# A nanobody against 7,8-dihydroneopterin aldolase

The binder covers a largely helical surface of 7,8-dihydroneopterin aldolase from Enterobacteriaceae, where hydrophobic side chains lie among acidic and polar ones, with loops at the edges. The binder is a 126-residue nanobody with three binding loops, CDR1 to CDR3.

Target sequence: MDIIFIKELTIMTYVGVYNWEKNRLQKLVLDLEISWNNQLAAISDNVVNCLNYEIITEVVISLVTGKHFSLIETVAENISDQLISQFKIPWILIKVSKPSAIPQASNVGVIIERGKR

Starting nanobody: QVQLVESGGGPVEAGGSLRLSCAASGRDFQIVFMAWFRQAPGKEREFLSVLFWDRNTTSIADSVKGRFTMSRDPAKITVYLQMNGLKPEDTAVYYCAALYLPPVGGDGLSKLNNDWGQGTQVTVSS

Predicted complex (target, then binder):
């Protein structure tokens, strides 16, 4: 089974509950690995039978910017749930990072893994 | 739920042109992309083109590249498929599809959804 990966997808969006400046855009950096099978996609009646990294990228950007999330964990969960349910993706690994969140660290974030590879 | 209505199909002679339209309507939805497919009798549905809404960029299948182009009218939430140099092999039902985010539900999350139009017949005679 092939892996699609998207590395360092950078999105400016609204996120956070502890930031009293909720009207400020913040940088999120996403890394995704997604297993997919062209034969399974070809037999689906889903509109995205030609699934590729272009479509996944546009969908992820829409999901992240379409809502104001309080936690980056929730961003990761929403992306995984929606991609798995909509595209029948068997396995996904998502890392969501906030590079500016802690000055002493170059990056902080969460990694979640869903499904079976 | 988004309603998709295709129009502009019909009979056309080989070498001719048609422009298909697909209008999207509904409550408070956000289009992620719209796409064109076709299905000839006895064949599998074939992808033709996709338009990514926010960036207004398109991708066209190799089988029709150079003959078909896709565009939109954002004010009408409508996409077009311009078909030139039509051949008898282009005879099919042409479907519009959309991937979109509907209005948020009670949990505050908008769930990706997809819908199809009913299709419009294109018949290319020799």
């Amino acid at each position: 089974m092939d892996i699609i990966f998207i590395k360092e997808l950078t999105i400016m969006t609204y996120v956070g509950v502890y930031n009293w400046e909720k009207n400020r855009l913040q940088k999120l950096v996403l890394d995704l690995e997604i297993s997919w099978n062209n034969q399974l996609a070809a037999i689906s009646d889903n509109v995205v039978n030609c699934l590729n990294y272009e479509i996944i990228t546009e969908v992820v950007i829409s999901l992240v910017t379409g809502k104001h999330f309080s936690l980056i964990e929730t961003v990761a969960e929403n992306i995984s749930d929606q991609l798995i349910s909509q595209f029948k993706i068997p396995w996904i690994l998502i890392k969501v990072s906030k590079p500016s969140a802690i000055p002493q660290a170059s990056n902080v974030g969460v990694i979640i893994e869903r499904g079976k590879r | 739920q988004v309603q998709l209505v295709e129009s502009g199909g019909g009979p056309v002679e080989a070498g001719g042109s048609l422009r298909l339209s697909c209008a999207a309507s509904g409550r408070d939805f956000q289009i992620v992309f719209m796409a064109w497919f076709r299905q000839a009798p006895g064949k599998e549905r074939e992808f033709l083109s996709v338009l990514f809404w926010d960036r207004n960029t398109t991708s066209i299948a190799d089988s029709v590249k150079g003959r078909f182009t896709m565009s939109r009218d954002p004010a009408k939430i409508t996409v077009y498929l311009q078909m030139n140099g039509l051949k008898p092999e282009d005879t099919a039902v042409y479907y519009c599809a959309a991937l979109y985010l509907p209005p948020v539900g009670g949990d505050g999350l908008s769930k990706l959804n997809n819908d199809w139009g009913q299709g419009t017949q294109v018949t290319v005679s020799s």

Residues are numbered sequentially along each chain, without an antibody numbering scheme. Target residues are labelled as such, and all others belong to the binder. Every structure and effect described here is computed from a model, and none is measured. Each trial is compared with the parent sequence, the best design up to that point.

## Trial 1: F to Y at position 33, S to K at position 110

Predicted affinity holds steady, and the parent sequence stays. In CDR1, F33 rests on target V47, whereas Y33 only grazes target I55 and F87. In CDR3, a backbone hydrogen bond from S110 to target Q82 gives way to bonds from K110 to the backbone of target S62 and T65, plus packing on target L63. Gains and losses may cancel.

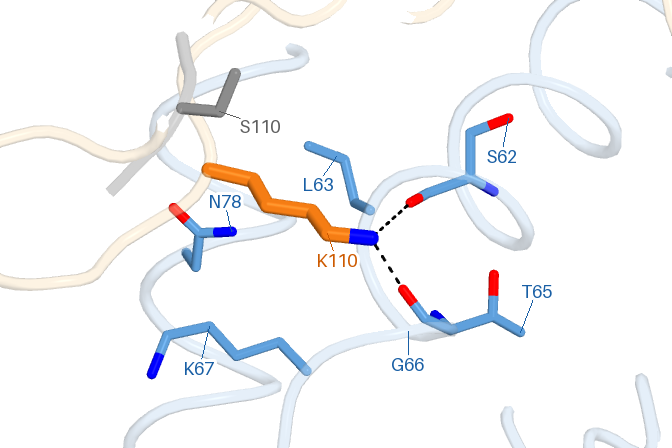
S to K at position 110 near target S62, L63 and T65, with the old side chain gray, the new one orange and target residues blue. In every panel, a dashed line is a polar contact in that particular model; some don't hold up in repeat predictions, and the text doesn't count them.

## Trial 2: L to G at position 101, G to A at position 108

Predicted affinity falls sharply, and both CDR3 substitutions are dropped. The model cannot place the variant reliably. In the parent sequence, L101 lies against target S62 and L63, and G108 brushes target K67. Glycine removes that hydrophobic packing and alanine restricts the backbone, so either could be responsible.

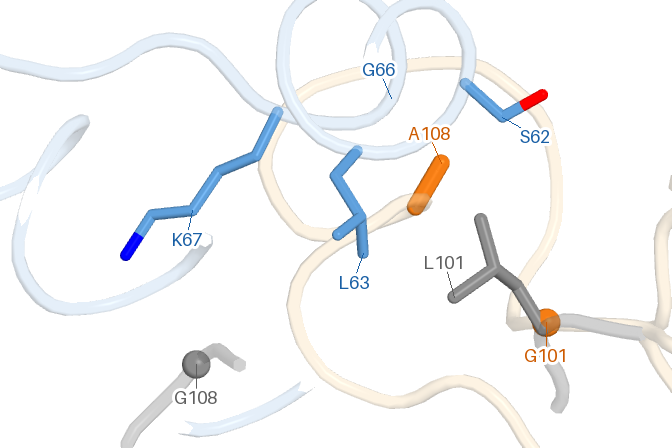
L to G at position 101 and G to A at position 108, laid onto the parent pose near target S62, L63 and K67.

## Trial 3: L to F at position 109

The predicted effect is neutral, so leucine stays. L109 in CDR3 contacts target K67, and the larger ring also reaches target F69, T74 and N78. There is room for bulk here, but the extra contact brings no evident reward.

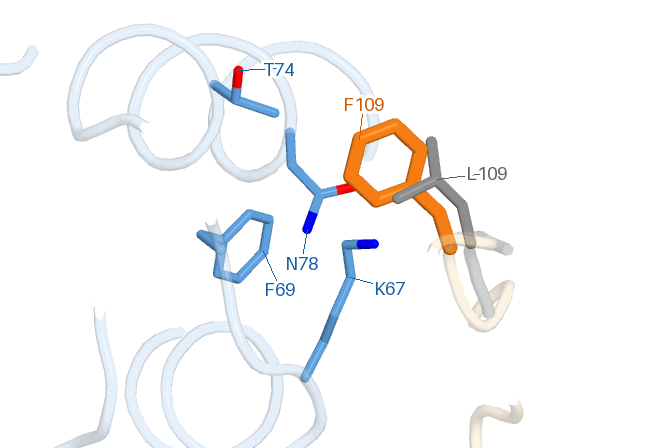
L to F at position 109 beside target K67, F69, T74 and N78.

## Trial 4: L to F at position 99, L to I at position 109

Predicted affinity rises, and this variant becomes the parent sequence. Both new CDR3 side chains make only light contact: F99 loosens the packing on target Q86, and I109 skims target K67, F69 and N78.

The binder shifts, however. F33 gains target V59, the S110 backbone bond moves from target Q82 to N78, and L112 trades packing on target L63 and Q82 for a backbone bond to target Q86. The benefit may come from this reseating.

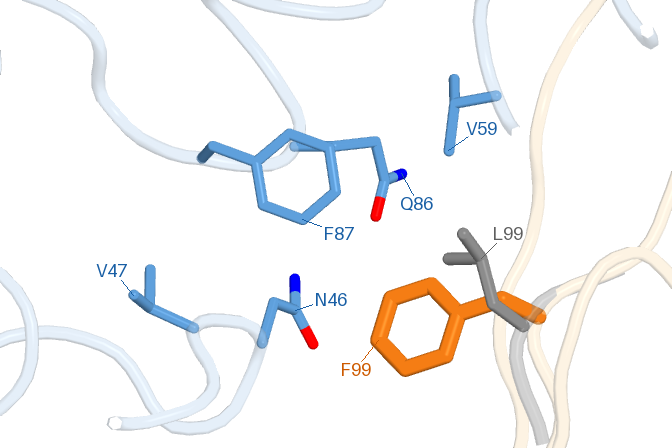
L to F at position 99 near target V59, Q86 and F87.

## Trial 5: F to Q at position 99, V to Y at position 104, D to F at position 107

The predicted effect is strongly negative, and the trio is discarded. No dependable binding arrangement emerges. Previously, these CDR3 residues lightly touch the target: F99 at Q86, V104 at G66 and K67, and D107 at K67, H68 and S70. Such slight contacts do not explain the loss, although two new rings could crowd the loop.

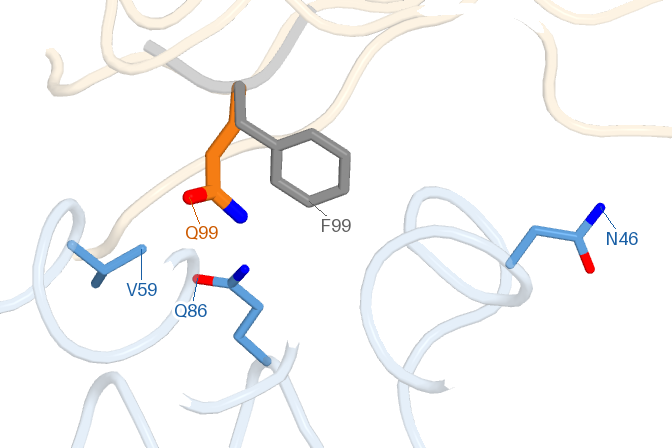
F to Q at position 99 near target N46, V59 and Q86.

## Trial 6: F to L at position 33

Predicted affinity falls steeply, so phenylalanine remains. F33 sits on target I55 and V59, while the leucine variant has no reliable pose. Since the earlier variant with tyrosine is tolerated, this patch probably needs a broad aromatic ring as well as hydrophobicity.

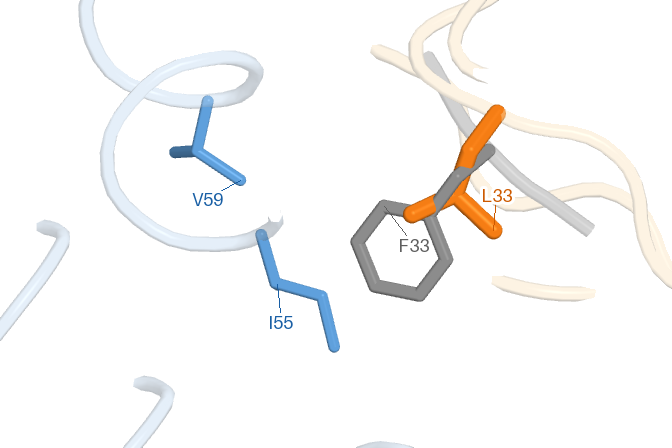
F to L at position 33 beside target I55 and V59.

## Trial 7: N to T at position 114

The predicted effect is negative, and asparagine is kept. N114 in CDR3 hydrogen-bonds to target Q86, which the shorter threonine hardly reaches. A new backbone bond from G108 to target K67 apparently fails to compensate.

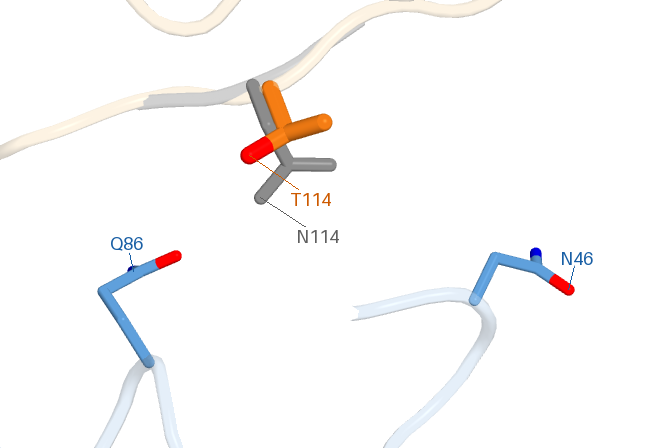
N to T at position 114 near target N46 and Q86.

## Trial 8: D to N at position 54, F to L at position 99, P to T at position 102

Predicted affinity rises substantially, and all three substitutions enter the parent sequence. D54 in CDR2 holds a negative charge close to target E58. Neutral N54 instead packs on that glutamate and hydrogen-bonds to it and to target S62. L99 restores packing on target Q86, while position 102 in CDR3 has no lasting contact with either side chain.

The pose moves, bonding Q30 to target K67 and bringing F37 onto target V47 and D107 onto target F69, although F33 leaves target V59. Relief of charge repulsion is a plausible cause of the gain, but no trial isolates it.

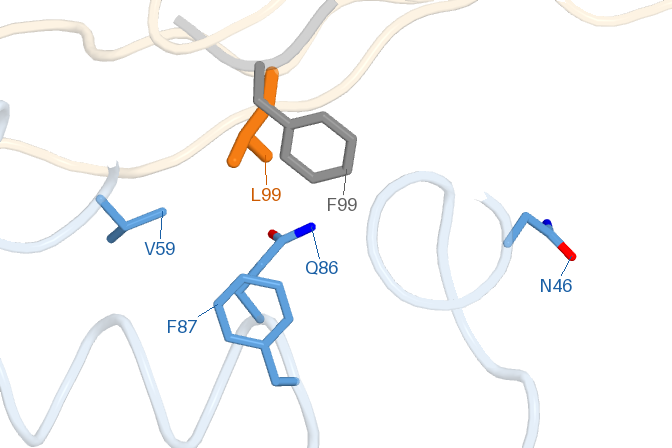
F to L at position 99 near target V59, Q86 and F87.

## Trial 9: V to I at position 104

Predicted affinity is essentially unchanged, and valine stays. Neither side chain at this CDR3 position keeps contact with the target, so the added carbon has little to act on.

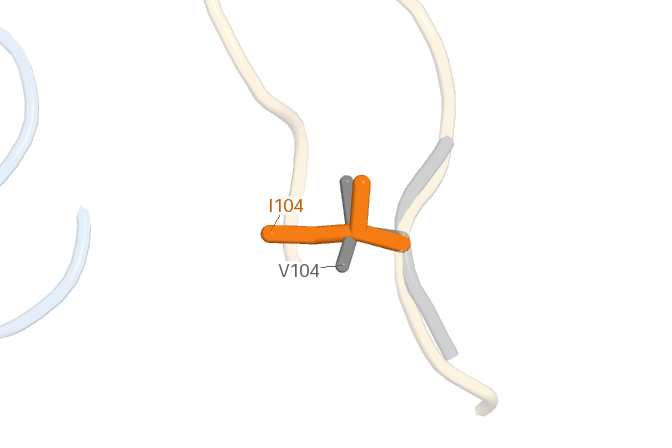
V to I at position 104, with no target residue close enough to draw.

## Trial 10: F to Y at position 52, D to S at position 107

The predicted effect is large and negative, so the pair is set aside. Y52 in CDR2 preserves the packing of F52 on target E54, I55 and E58. D107, however, contacts target F69 and hydrogen-bonds to target S70 and T74, and S107 does none of this. Bonds from Q30, G108 and S110 also disappear. Losing the carboxylate probably releases CDR3, though a cost from tyrosine cannot be excluded.

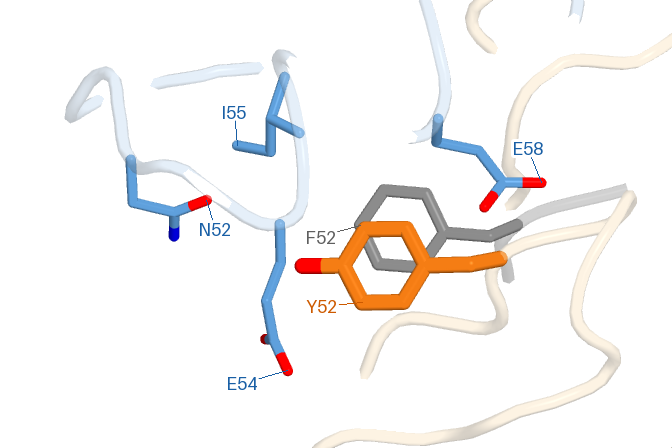
F to Y at position 52 beside target E54, I55 and E58.

## Trial 11: F to M at position 33, G to H at position 108

Predicted affinity falls, and neither substitution is kept. Flexible M33 retains target I55 but exchanges target V47 for E58. G108 forms a backbone-to-backbone hydrogen bond with target H68, whereas H108 bonds to and leans on target K67. As the binder shifts, CDR2 gains contacts, but D107 loses target F69 and its bond to the backbone of target S70. Both the missing ring and the displaced loop may contribute.

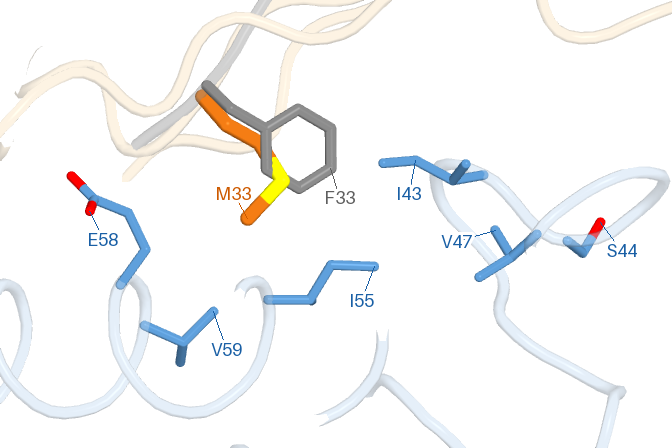
F to M at position 33 near target V47, I55 and E58.

## Trial 12: L to I at position 99, S to P at position 110, N to L at position 114

A large fall in predicted affinity leaves the parent sequence in place. Position 99 moves from target Q86 to F87. P110 rests on target G66 and K67, and its backbone bonds to target Q82 instead of N78. L114, like N114 here, only brushes target Q86. Proline may reshape CDR3, and the altered pose costs hydrogen bonds from Q30 and N54, but the three effects cannot be separated.

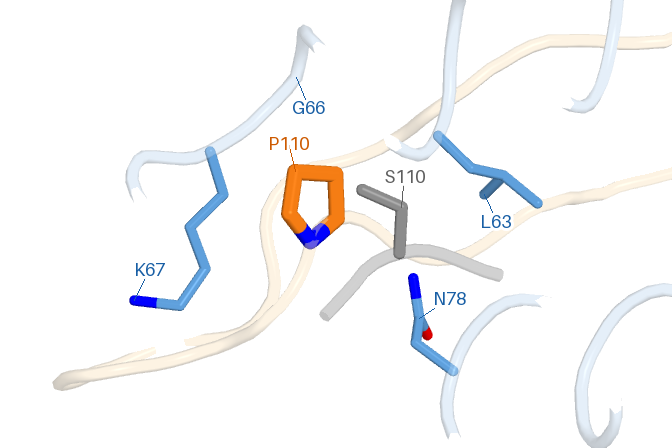
S to P at position 110 near target G66, K67 and N78.

## Trial 13: L to A at position 112

The predicted effect is negligible, and leucine is retained. Alanine gives up packing on target V59 and Q82, yet keeps contact with target Q86 and the backbone bond to target Q82. This CDR3 position may contribute mainly through its backbone.

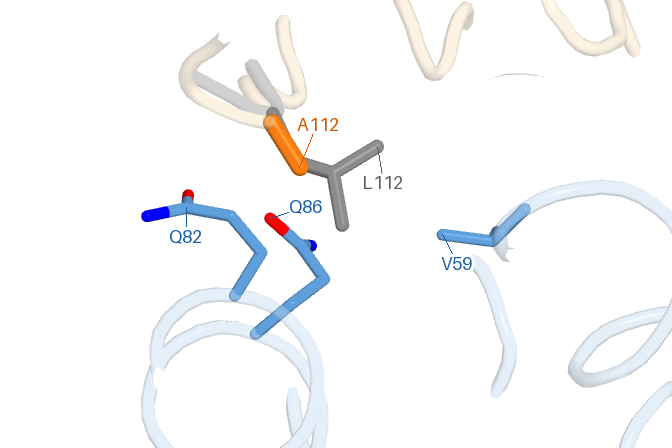
L to A at position 112 beside target V59, Q82 and Q86.

## Trial 14: N to Q at position 54

The predicted effect is positive, and glutamine joins the parent sequence. The backbone bond to target E58 survives, while the longer side chain exchanges hydrogen bonds to target E58 and S62 for packing on target I61 and S62. W53 gains a backbone bond to target E58, and R55 bonds to the backbone of target E54. CDR2 appears to sit better along the helix.

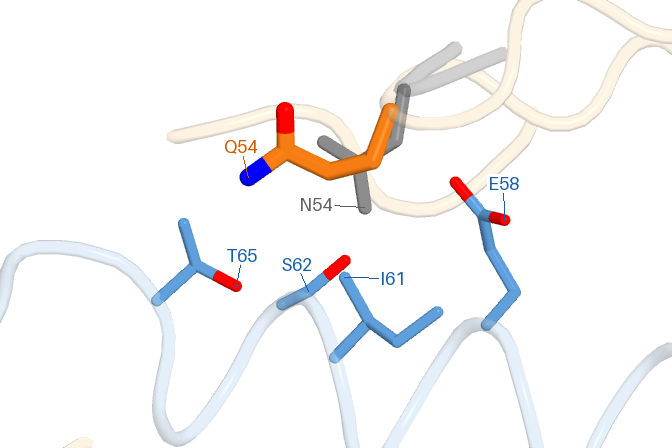
N to Q at position 54 beside target E58, I61 and S62.

## Trial 15: I to L at position 109, K to R at position 111

Predicted affinity stays level, so the parent sequence stands. Leucine covers target T74 and N78 just as isoleucine does. Nearby in CDR3, R111 keeps the positive charge but touches target Q82 more lightly than K111, at no apparent cost.

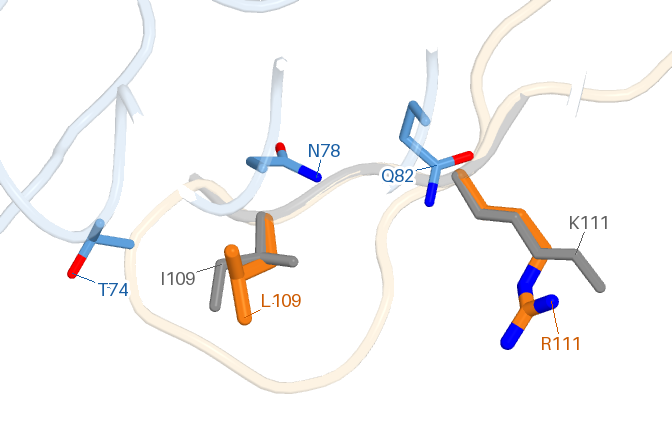
I to L at position 109 and K to R at position 111 near target T74, N78 and Q82.

## Trial 16: A to Y at position 98

Predicted affinity falls markedly, and alanine remains. A98, at the base of CDR3, grazes target I43, while tyrosine finds no stable partner. The binder moves, separating F37 from target S44, A97 from target I43 and K111 from target Q82. The bulky ring may disturb the base of the loop.

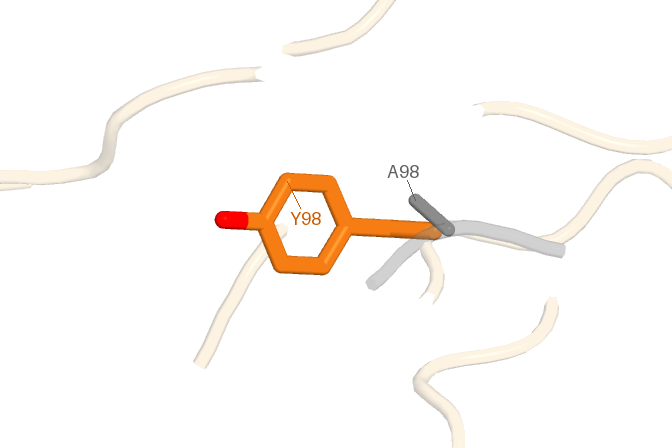
A to Y at position 98, with the old binder laid onto the new pose and no target residue close enough to draw.

## Trial 17: I to L at position 109

The predicted effect is neutral, and isoleucine stays. Both isomers lie on target T74 and N78, suggesting that branching matters little in this pose. K111 loses its packing on target Q82 without an evident penalty.

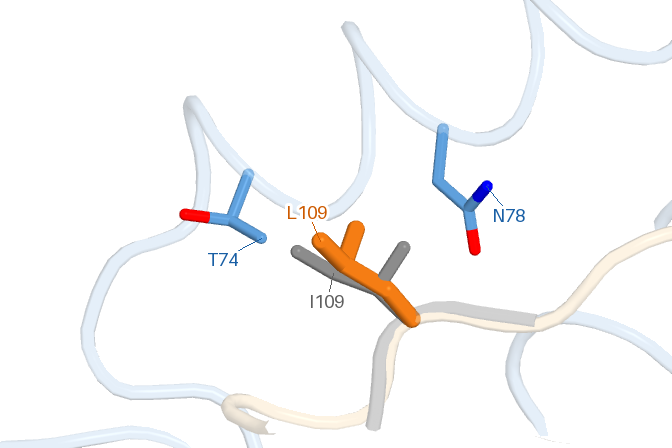
I to L at position 109 beside target T74 and N78.

## Trial 18: Q to I at position 54

Predicted affinity is about the same, so glutamine is kept. Isoleucine reproduces the backbone bond to target E58 and the packing on target I61 and S62, although some contacts with target I43 and S44 lapse elsewhere. An uncharged side chain that covers this spot seems sufficient, even without an amide.

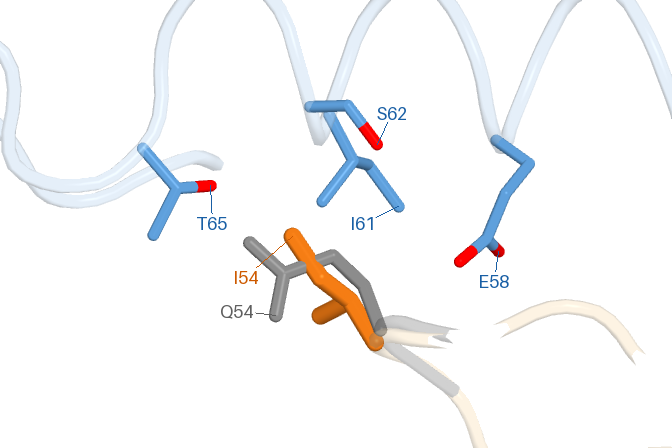
Q to I at position 54 beside target E58, I61 and S62.

## What the target asks of a binder

The best design comes from trial 14, with a confidently modelled interface and predicted affinity far above the start. It carries D to Q at position 54, P to T at position 102 and L to I at position 109.

Final nanobody: QVQLVESGGGPVEAGGSLRLSCAASGRDFQIVFMAWFRQAPGKEREFLSVLFWQRNTTSIADSVKGRFTMSRDPAKITVYLQMNGLKPEDTAVYYCAALYLTPVGGDGISKLNNDWGQGTQVTVSS

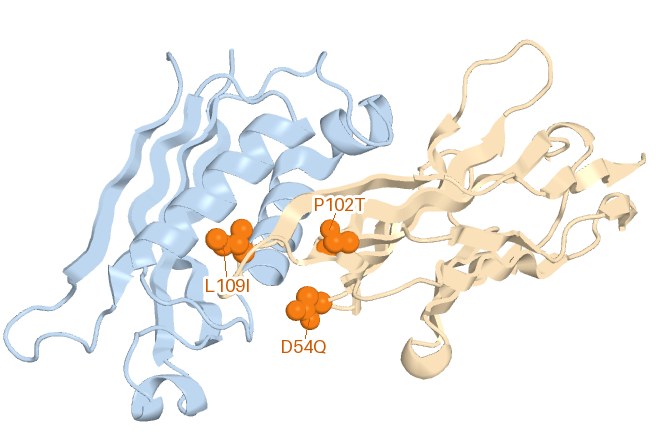
The final complex, with the target pale blue, the binder pale orange and side chains that differ from the start as orange spheres.

The predictions favor an aromatic ring at position 33 against target I55. Along the acidic helix, they favor an uncharged packing residue such as glutamine or isoleucine at position 54, flanked by F52 on target I55 and by R55, which forms salt bridges with target E54 and E58.

In CDR3, the favored design keeps L101 on target S62 and L63, D107 bonded to target S70, and G108 paired with the backbone of target H68, though these positions are changed only in combination. Position 109 accepts several hydrophobic side chains, and position 112 can be small.

The predictions argue against leucine at position 33, bulk at position 98 and, where N114 bonds to target Q86, threonine in its place. Less directly, they disfavor a negative charge beside target E58 and substitutions that pull CDR3 away from the target loop spanning H68 to S70.